A phenylalanine on a helix, with arginines and a glutamate close by, marks this site on 8-oxo-dGTP diphosphatase from Gammaproteobacteria. The binder is a nanobody. All structures and outcomes here are computed predictions, not measurements.

Target sequence: MRIPVAVGVVFNEHGQVLVAKRLAHQHQGDCWEFPGGKIEPHENEGQALRRELFEEVGIVVTHHEAWMKVDHDYDDKSVCLIVHKITGFSGEPVGCEGQEVKWVLPSALLSLPFPMANHRIVNALQSSLTSD

Starting nanobody: EVQLVESGGGLVQAGGSLRLSCAASGSVSNIQFRGWYRQAPGKQRVVVASIDPDDDTLYSNSVKGRFTISRDNAKNTVYLQMNSLKPEDTAVYYCWLIFPSQALYWGQGTQVTVSS

A model of the two together, with the target as the first chain:
């Protein structure tokens, strides 16, 4: 049984994407990630996305579109990352939990450490740069 | 055009409460989100709370359980009830509106100072 996780790939007007660095004491600490979190039983994907991005990076999501899903099996759990592109938002992103956040060009993501499940998102972003 | 006027700020001792109000005027139909940001000296402006037309509310983790956002549609007013205030809550508080067009309007801000 896979845990549904909403993930937001936030684009700014310069074509950069938002990433956040996991705190050192968290699971897979010191890796970078795209903001997101578990979808609660009473939420749809959009509700979870708006809540998680508001809570984690302090932005109000106004436009999002479903993009891809990533199934991943860890030793102790299985997740389904339900990934949305976010092209409309308000506010300046900040690490609301004390985490470092930054804007990164998609091509520069290849030099950052990500959890294994996020590698498929990073790789898909490389192909998206070349697609029509 | 949209105009936002905040009120209710002031000086309060730690543990105290304040209620902020933000009255909106002008072309204020069809608002997608309303909310509050705050900006402490030398820091970035950060979200505090938001409310949508269905009264779904969101809060930053630093204020959950202490702050409550609400609205009165008849008065085009949004409120922030701030309880159990801490010195860390000291900031200028801005109310904001977001329309479906992504247009964002800010108020001038109201100072909240929490003394220890």
């Amino acid at each position: 049984m896979r845990i549904p996780v909403a993930v937001g790939v936030v684009f700014n007007e310069h074509g950069q994407v938002l990433v956040a660095k996991r705190l050192a004491h968290q699971h897979q600490g010191d890796c970078w990630e795209f903001p997101g979190g578990k979808i609660e039983p009473h939420e749809n994907e959009g509700q979870a996305l708006r809540r998680e991005l508001f809570e984690e990076v302090g932005i109000v999501v106004t436009h999002h579109e479903a993009w891809m899903k990533v199934d991943h099996d860890y030793d102790d759990k299985s997740v389904c990352l339900i990934v949305h592109k976010i092209t409309g938002f308000s506010g300046e992103p900040v690490g609301c939990e004390g985490q470092e956040v930054k804007w990164v060009l998609p091509s520069a993501l290849l030099s950052l450490p990500f959890p294994m499940a996020n590698h498929r998102i990073v790789n898909a972003l490389q192909s998206s740069l070349t697609s029509d | 055009e949209v105009q936002l006027v905040e009120s209710g700020g002031g000086l309060v001792q730690a543990g105290g409460s304040l209620r902020l109000s933000c009255a909106a005027s002008g072309s204020v139909s069809n608002i997608q989100f309303r909310g509050w940001y705050r900006q402490a000296p030398g820091k970035q402006r950060v979200v505090v709370a938001s409310i949508d037309p269905d009264d779904d509310t969101l809060y930053s983790n630093s204020v959950k359980g202490r702050f409550t956002i609400s609205r009165d549609n008849a008065k085009n007013t949004v409120y922030l009830q701030m309880n159990s205030l801490k010195p860390e809550d000291t900031a200028v508080y801005y109310c904001w509106l977001i329309f479906p067009s992504q247009a964002l309007y800010w108020g001038q801000g109201t100072q909240v100072t929490v003394s220890s």

Residues are numbered sequentially along each chain, not by an antibody scheme. Each step makes a swap in the working design, the best nanobody so far.

Would L58F, in CDR2, make the binder better?

Result: Probably not; it is predicted to be far worse, and the starting design stays. The binder's Leu58 rests against the target's helical residues Arg51 and Phe54. With phenylalanine there, the nanobody has no reliable placement. A rigid ring may fit this surface less well than leucine's compact branch.

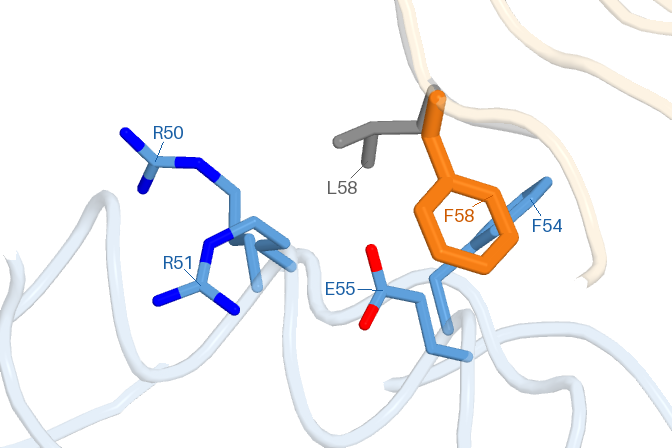
L58F laid onto the earlier design's pose near target Arg50, Arg51, Phe54 and Glu55, with the old side chain gray, the new one orange and target residues blue. Here and below, any dashes link polar atoms that lie close in one sampled model; the text follows the consensus of the predictions, so the two can differ.

Relative to the working design, is the CDR2 variant Y59I a tighter or a looser binder?

Result: Looser, by prediction, so the swap is dropped. The binder's Tyr59 only grazes the target's Phe54 and Glu55, yet isoleucine leaves the binding arrangement uncertain. Such faint contacts hardly explain the loss; the tyrosine may help support the nanobody's own structure.

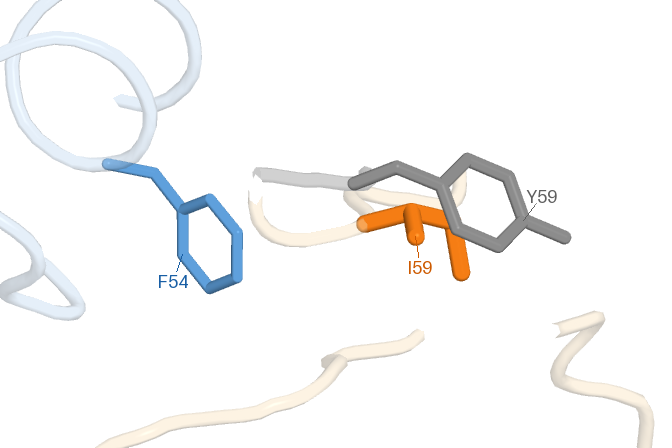
Y59I beside the target's Phe54.

Would Y59M outcompete the working design for the target?

Result: No, it is predicted to lose, and Tyr59 stays. Methionine is flexible and unbranched, but it too yields no dependable complex. Since neither aliphatic replacement serves, tyrosine's ring or hydroxyl may matter.

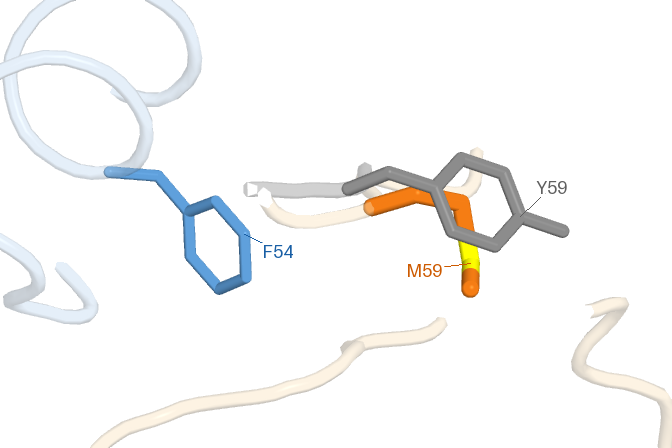
Y59M beside the target's Phe54.

Might P100F, in CDR3, be expected to bind the target more poorly?

Result: No; it is predicted to bind better and becomes the working design. Neither proline nor phenylalanine keeps steady contact with the target. The gain appears in CDR1, where the binder's Gln32 now lies against the target's Thr62 and hydrogen-bonds to its backbone. Replacing the constrained proline may let the loops settle differently.

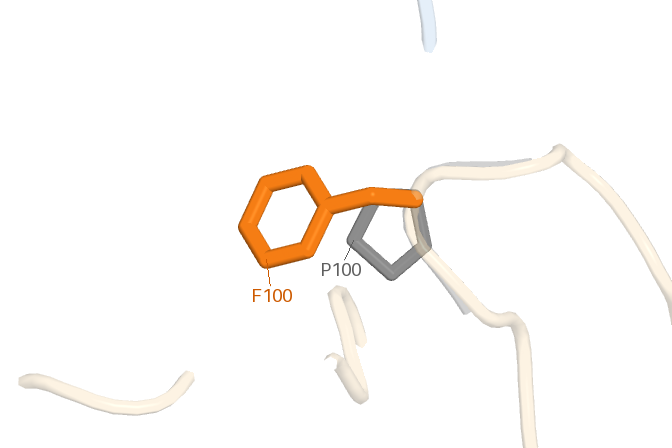
P100F, with no target residue close enough to be drawn.

Would D56E, in CDR2, make the binder better?

Result: Probably not; predicted binding looks unchanged, and Asp56 stays. Both acids merely brush the target's Gln47, so extra length seems to offer little at this edge. The binder's Tyr37 loses its hydrogen bond to the target's Ser90, at no evident cost.

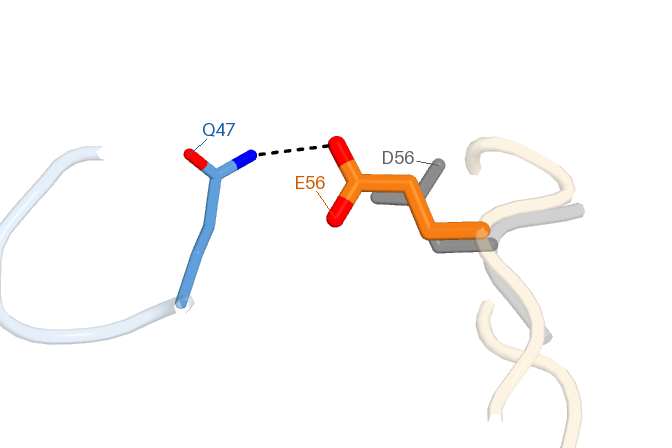
D56E near the target's Gln47.

Does F33I, in CDR1, give a tighter or a looser binder than the working design?

Result: Far looser, in the prediction, and the swap is discarded. The binder's Phe33 spans the target's Arg50, Val60 and Thr62, whereas isoleucine keeps only Val60. The bond from binder Tyr37 to target Ser90 also goes, although the previous step suggests that this alone need not be costly.

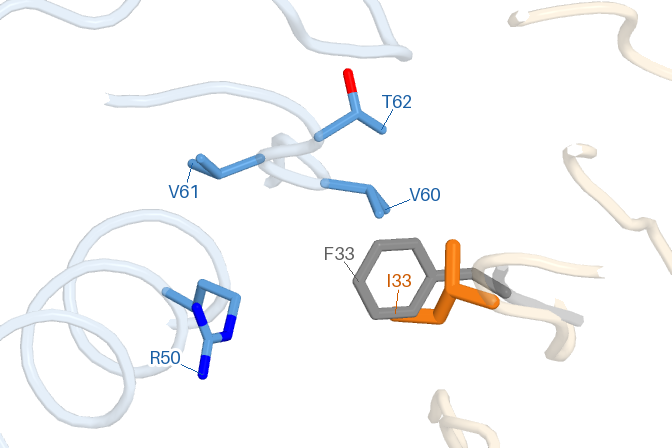
F33I among the target's Arg50, Val60, Val61 and Thr62.

Would L58D outcompete the working design?

Result: No, it is predicted to lose by a wide margin, so Leu58 remains. In the working design this leucine nestles against the target's Arg50, Arg51 and Phe54. An acid might seem a natural partner for arginines, but aspartate gives no trustworthy placement. The leucine probably uses the nonpolar parts of their side chains and the neighboring ring, a surface poorly suited to a short, charged group.

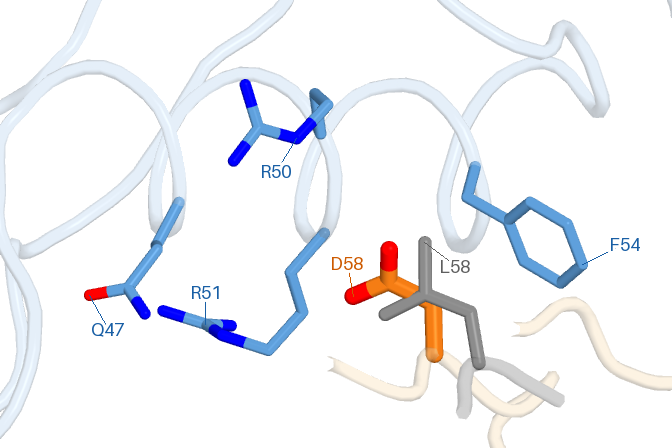
L58D near the target's Gln47, Arg50, Arg51 and Phe54.

Might F33V be expected to bind more poorly?

Result: No; better binding is predicted, and the working design is now F33V/P100F. Like isoleucine, valine gives up the target's Arg50 and Thr62 and keeps Val60, so lost coverage cannot by itself explain the F33I outcome. Elsewhere, the binder's Gln102 gains a hydrogen bond to Thr62, while its Ile98 leaves Val60. The smaller valine may allow a shift that isoleucine obstructs, but the contacts do not settle why such similar residues fare so differently.

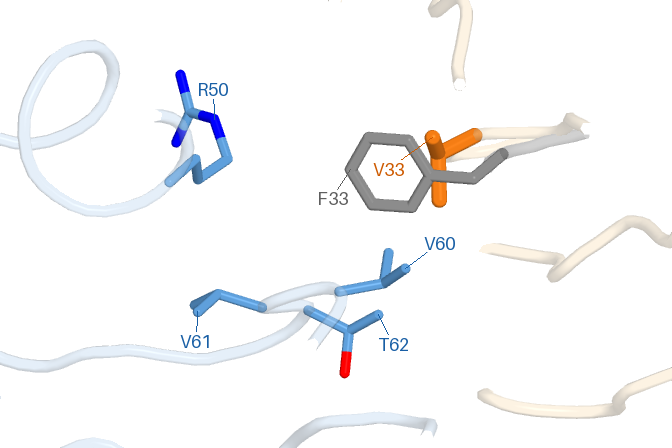
F33V among the target's Arg50, Val60, Val61 and Thr62.

Would L58W make the binder better?

Result: Probably not; it is modelled as far worse and is set aside. Tryptophan replaces leucine's fit against the target's Arg50, Arg51 and Phe54 with a broad double ring, and no convincing complex emerges. More nonpolar area apparently cannot make up for a mismatch in shape.

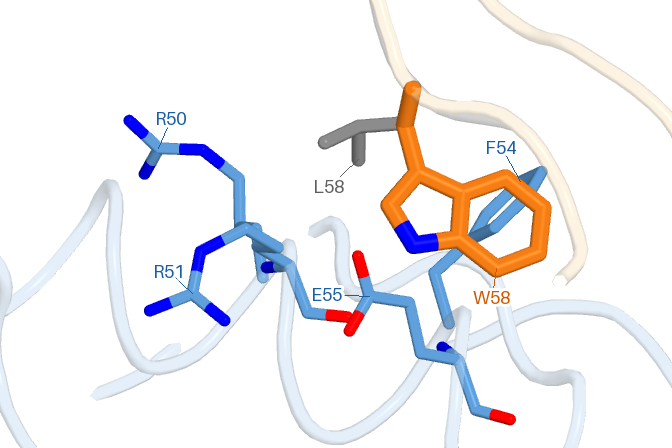
L58W laid onto the earlier design's pose near the target's Arg50, Arg51, Phe54 and Glu55.

Is the CDR2 variant S50I a tighter or a looser binder than the working design?

Result: Much looser, as computed, so the binder keeps Ser50. This serine sits against the target's Phe54. Isoleucine could in principle suit an aromatic neighbor, but here the nanobody's placement becomes uncertain. There may be room only for a small side chain.

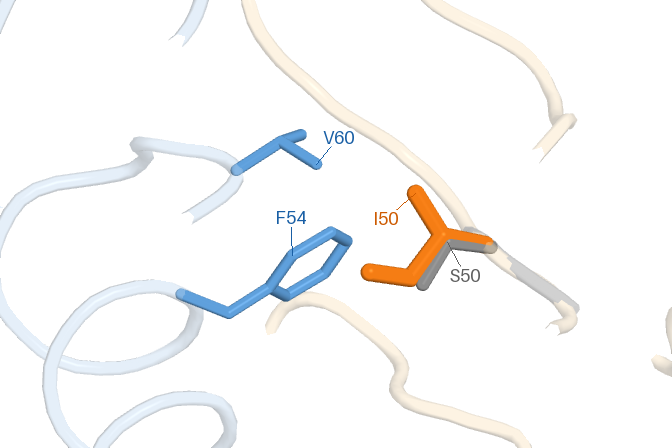
S50I laid onto the earlier design's pose near the target's Phe54 and Val60.

Would L104E, in CDR3, outcompete the working design?

Result: Yes, it is predicted to, and the swap is carried forward. Leucine hardly reaches the target's Ser90, while glutamate hydrogen-bonds to it, a carboxylate being a good partner for a hydroxyl. The binder's Trp96 also gains a hydrogen bond to Ser90, its Tyr37 meets target Gly91, and its Val47 meets target Val60. Binder Ser50 loses contact with target Phe54. Together these changes suggest a closer seating against the target's strands.

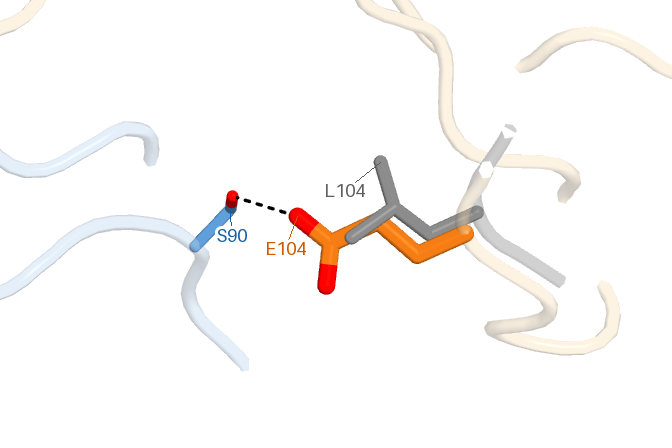
L104E beside the target's Ser90.

Might L58F be expected to bind more poorly in this F33V/P100F/L104E background?

Result: Yes, far poorer binding is predicted, and leucine is retained. This time phenylalanine does reach the same target residues as leucine: Arg50, Arg51 and Phe54. However, the binder's framework Gln44 loses contact with the target's Val94. The ring may nudge the whole nanobody out of position; touching the same neighbors does not guarantee the same fit.

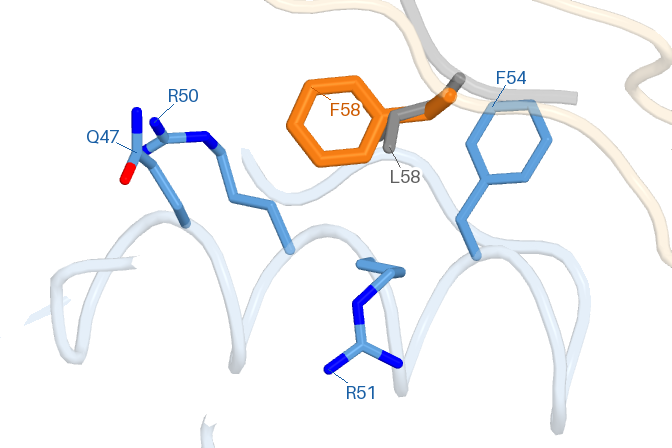
L58F near the target's Gln47, Arg50, Arg51 and Phe54.

Would Q32D, in CDR1, make the binder better?

Result: Probably not; the prediction is far worse, and Gln32 stays. Glutamine lies against the target's Thr62 and hydrogen-bonds to its backbone, whereas aspartate only skims it. Hydrogen bonds from binder Gln102 to Thr62 and from binder Gln44 to the backbone of target Glu92 also disappear. Aspartate is shorter and lacks an amide donor, and either difference could account for the loss.

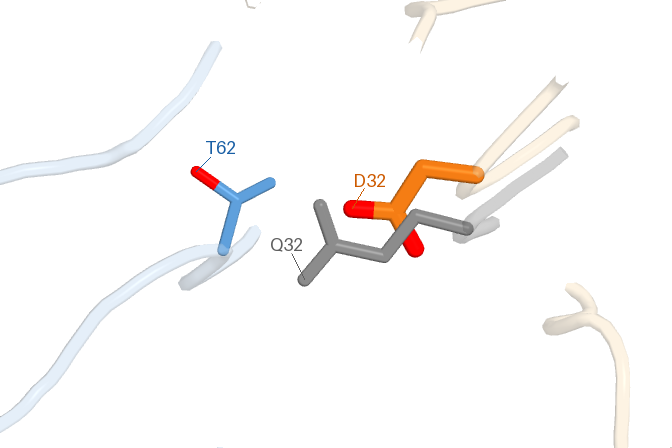
Q32D beside the target's Thr62.

Does E104D give a tighter or a looser binder than the working design?

Result: Far looser, by prediction, so Glu104 is kept. Aspartate still hydrogen-bonds to the target's Ser90, but its surroundings change. The binder loses the hydrogen bonds from its Tyr37 to Ser90 and from its Gln44 to the target's Glu92 backbone, and its Val47 leaves target Val60. Binder Ser50 and Ile98 regain target Phe54 and Val60, respectively, evidently without compensating. The shorter acid may hold its bond only by shifting the nanobody.

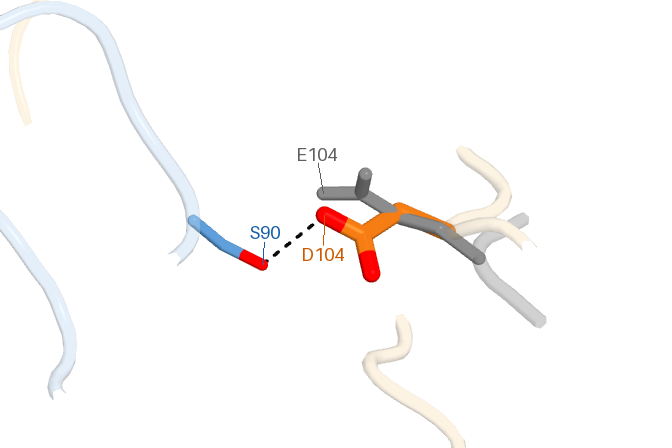
E104D beside the target's Ser90.

Would I98Y, in CDR3, outcompete the working design?

Result: No, it is expected to bind less well and is not adopted. Both side chains lie against the target's Thr62. With tyrosine, however, binder Gln102 loses its hydrogen bond to Thr62, binder Glu104 loses its bond to target Ser90, and binder Tyr37 leaves target Gly91. The larger ring probably displaces the neighboring part of CDR3.

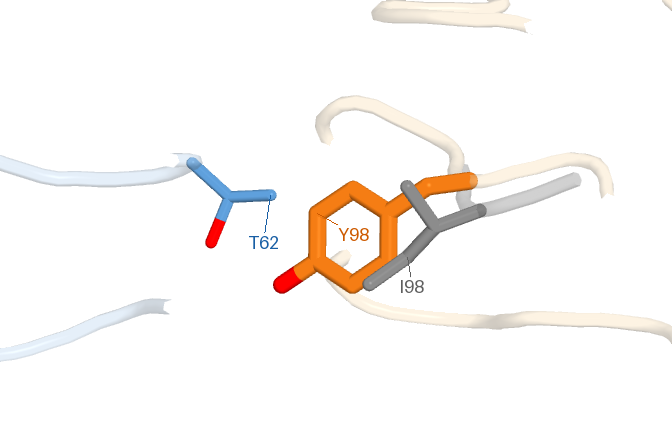
I98Y beside the target's Thr62.

The best design overall is F33V/P100F/L104E. It is predicted to bind far better than the starting nanobody, with a confidently modelled interface.

Final nanobody: EVQLVESGGGLVQAGGSLRLSCAASGSVSNIQVRGWYRQAPGKQRVVVASIDPDDDTLYSNSVKGRFTISRDNAKNTVYLQMNSLKPEDTAVYYCWLIFFSQAEYWGQGTQVTVSS

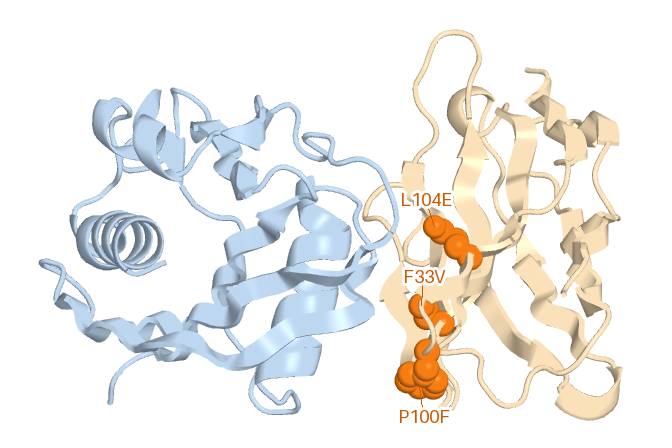
The whole final complex, with the target pale blue, the binder pale orange and side chains that differ from the start as orange spheres.

On the target's helix, the predictions favor a medium-sized aliphatic side chain, the binder's Leu58, against Arg50, Arg51 and Phe54. The binder's Val47 also covers Phe54, and its Lys64 forms a salt bridge with target Glu55, though neither is varied here. Nearby, the predictions favor keeping the binder's small Ser50 and aromatic Tyr59.

Along the target's strands, they favor the binder's compact Val33 against Val60, and its Gln32, Ile98 and Gln102 around Thr62, with the glutamines supplying hydrogen bonds. Target Ser90 is best served by an acid of glutamate's length at binder position 104, alongside Tyr37 and Trp96, while binder Gln44 holds the loop at target Glu92 and Val94. Phenylalanine at binder position 100 appears to help indirectly.

In the binder, the predictions argue against rings or aspartate at 58, isoleucine at 33 or 50, aliphatic replacements at 59, tyrosine at 98, and the short aspartate at 32 or 104.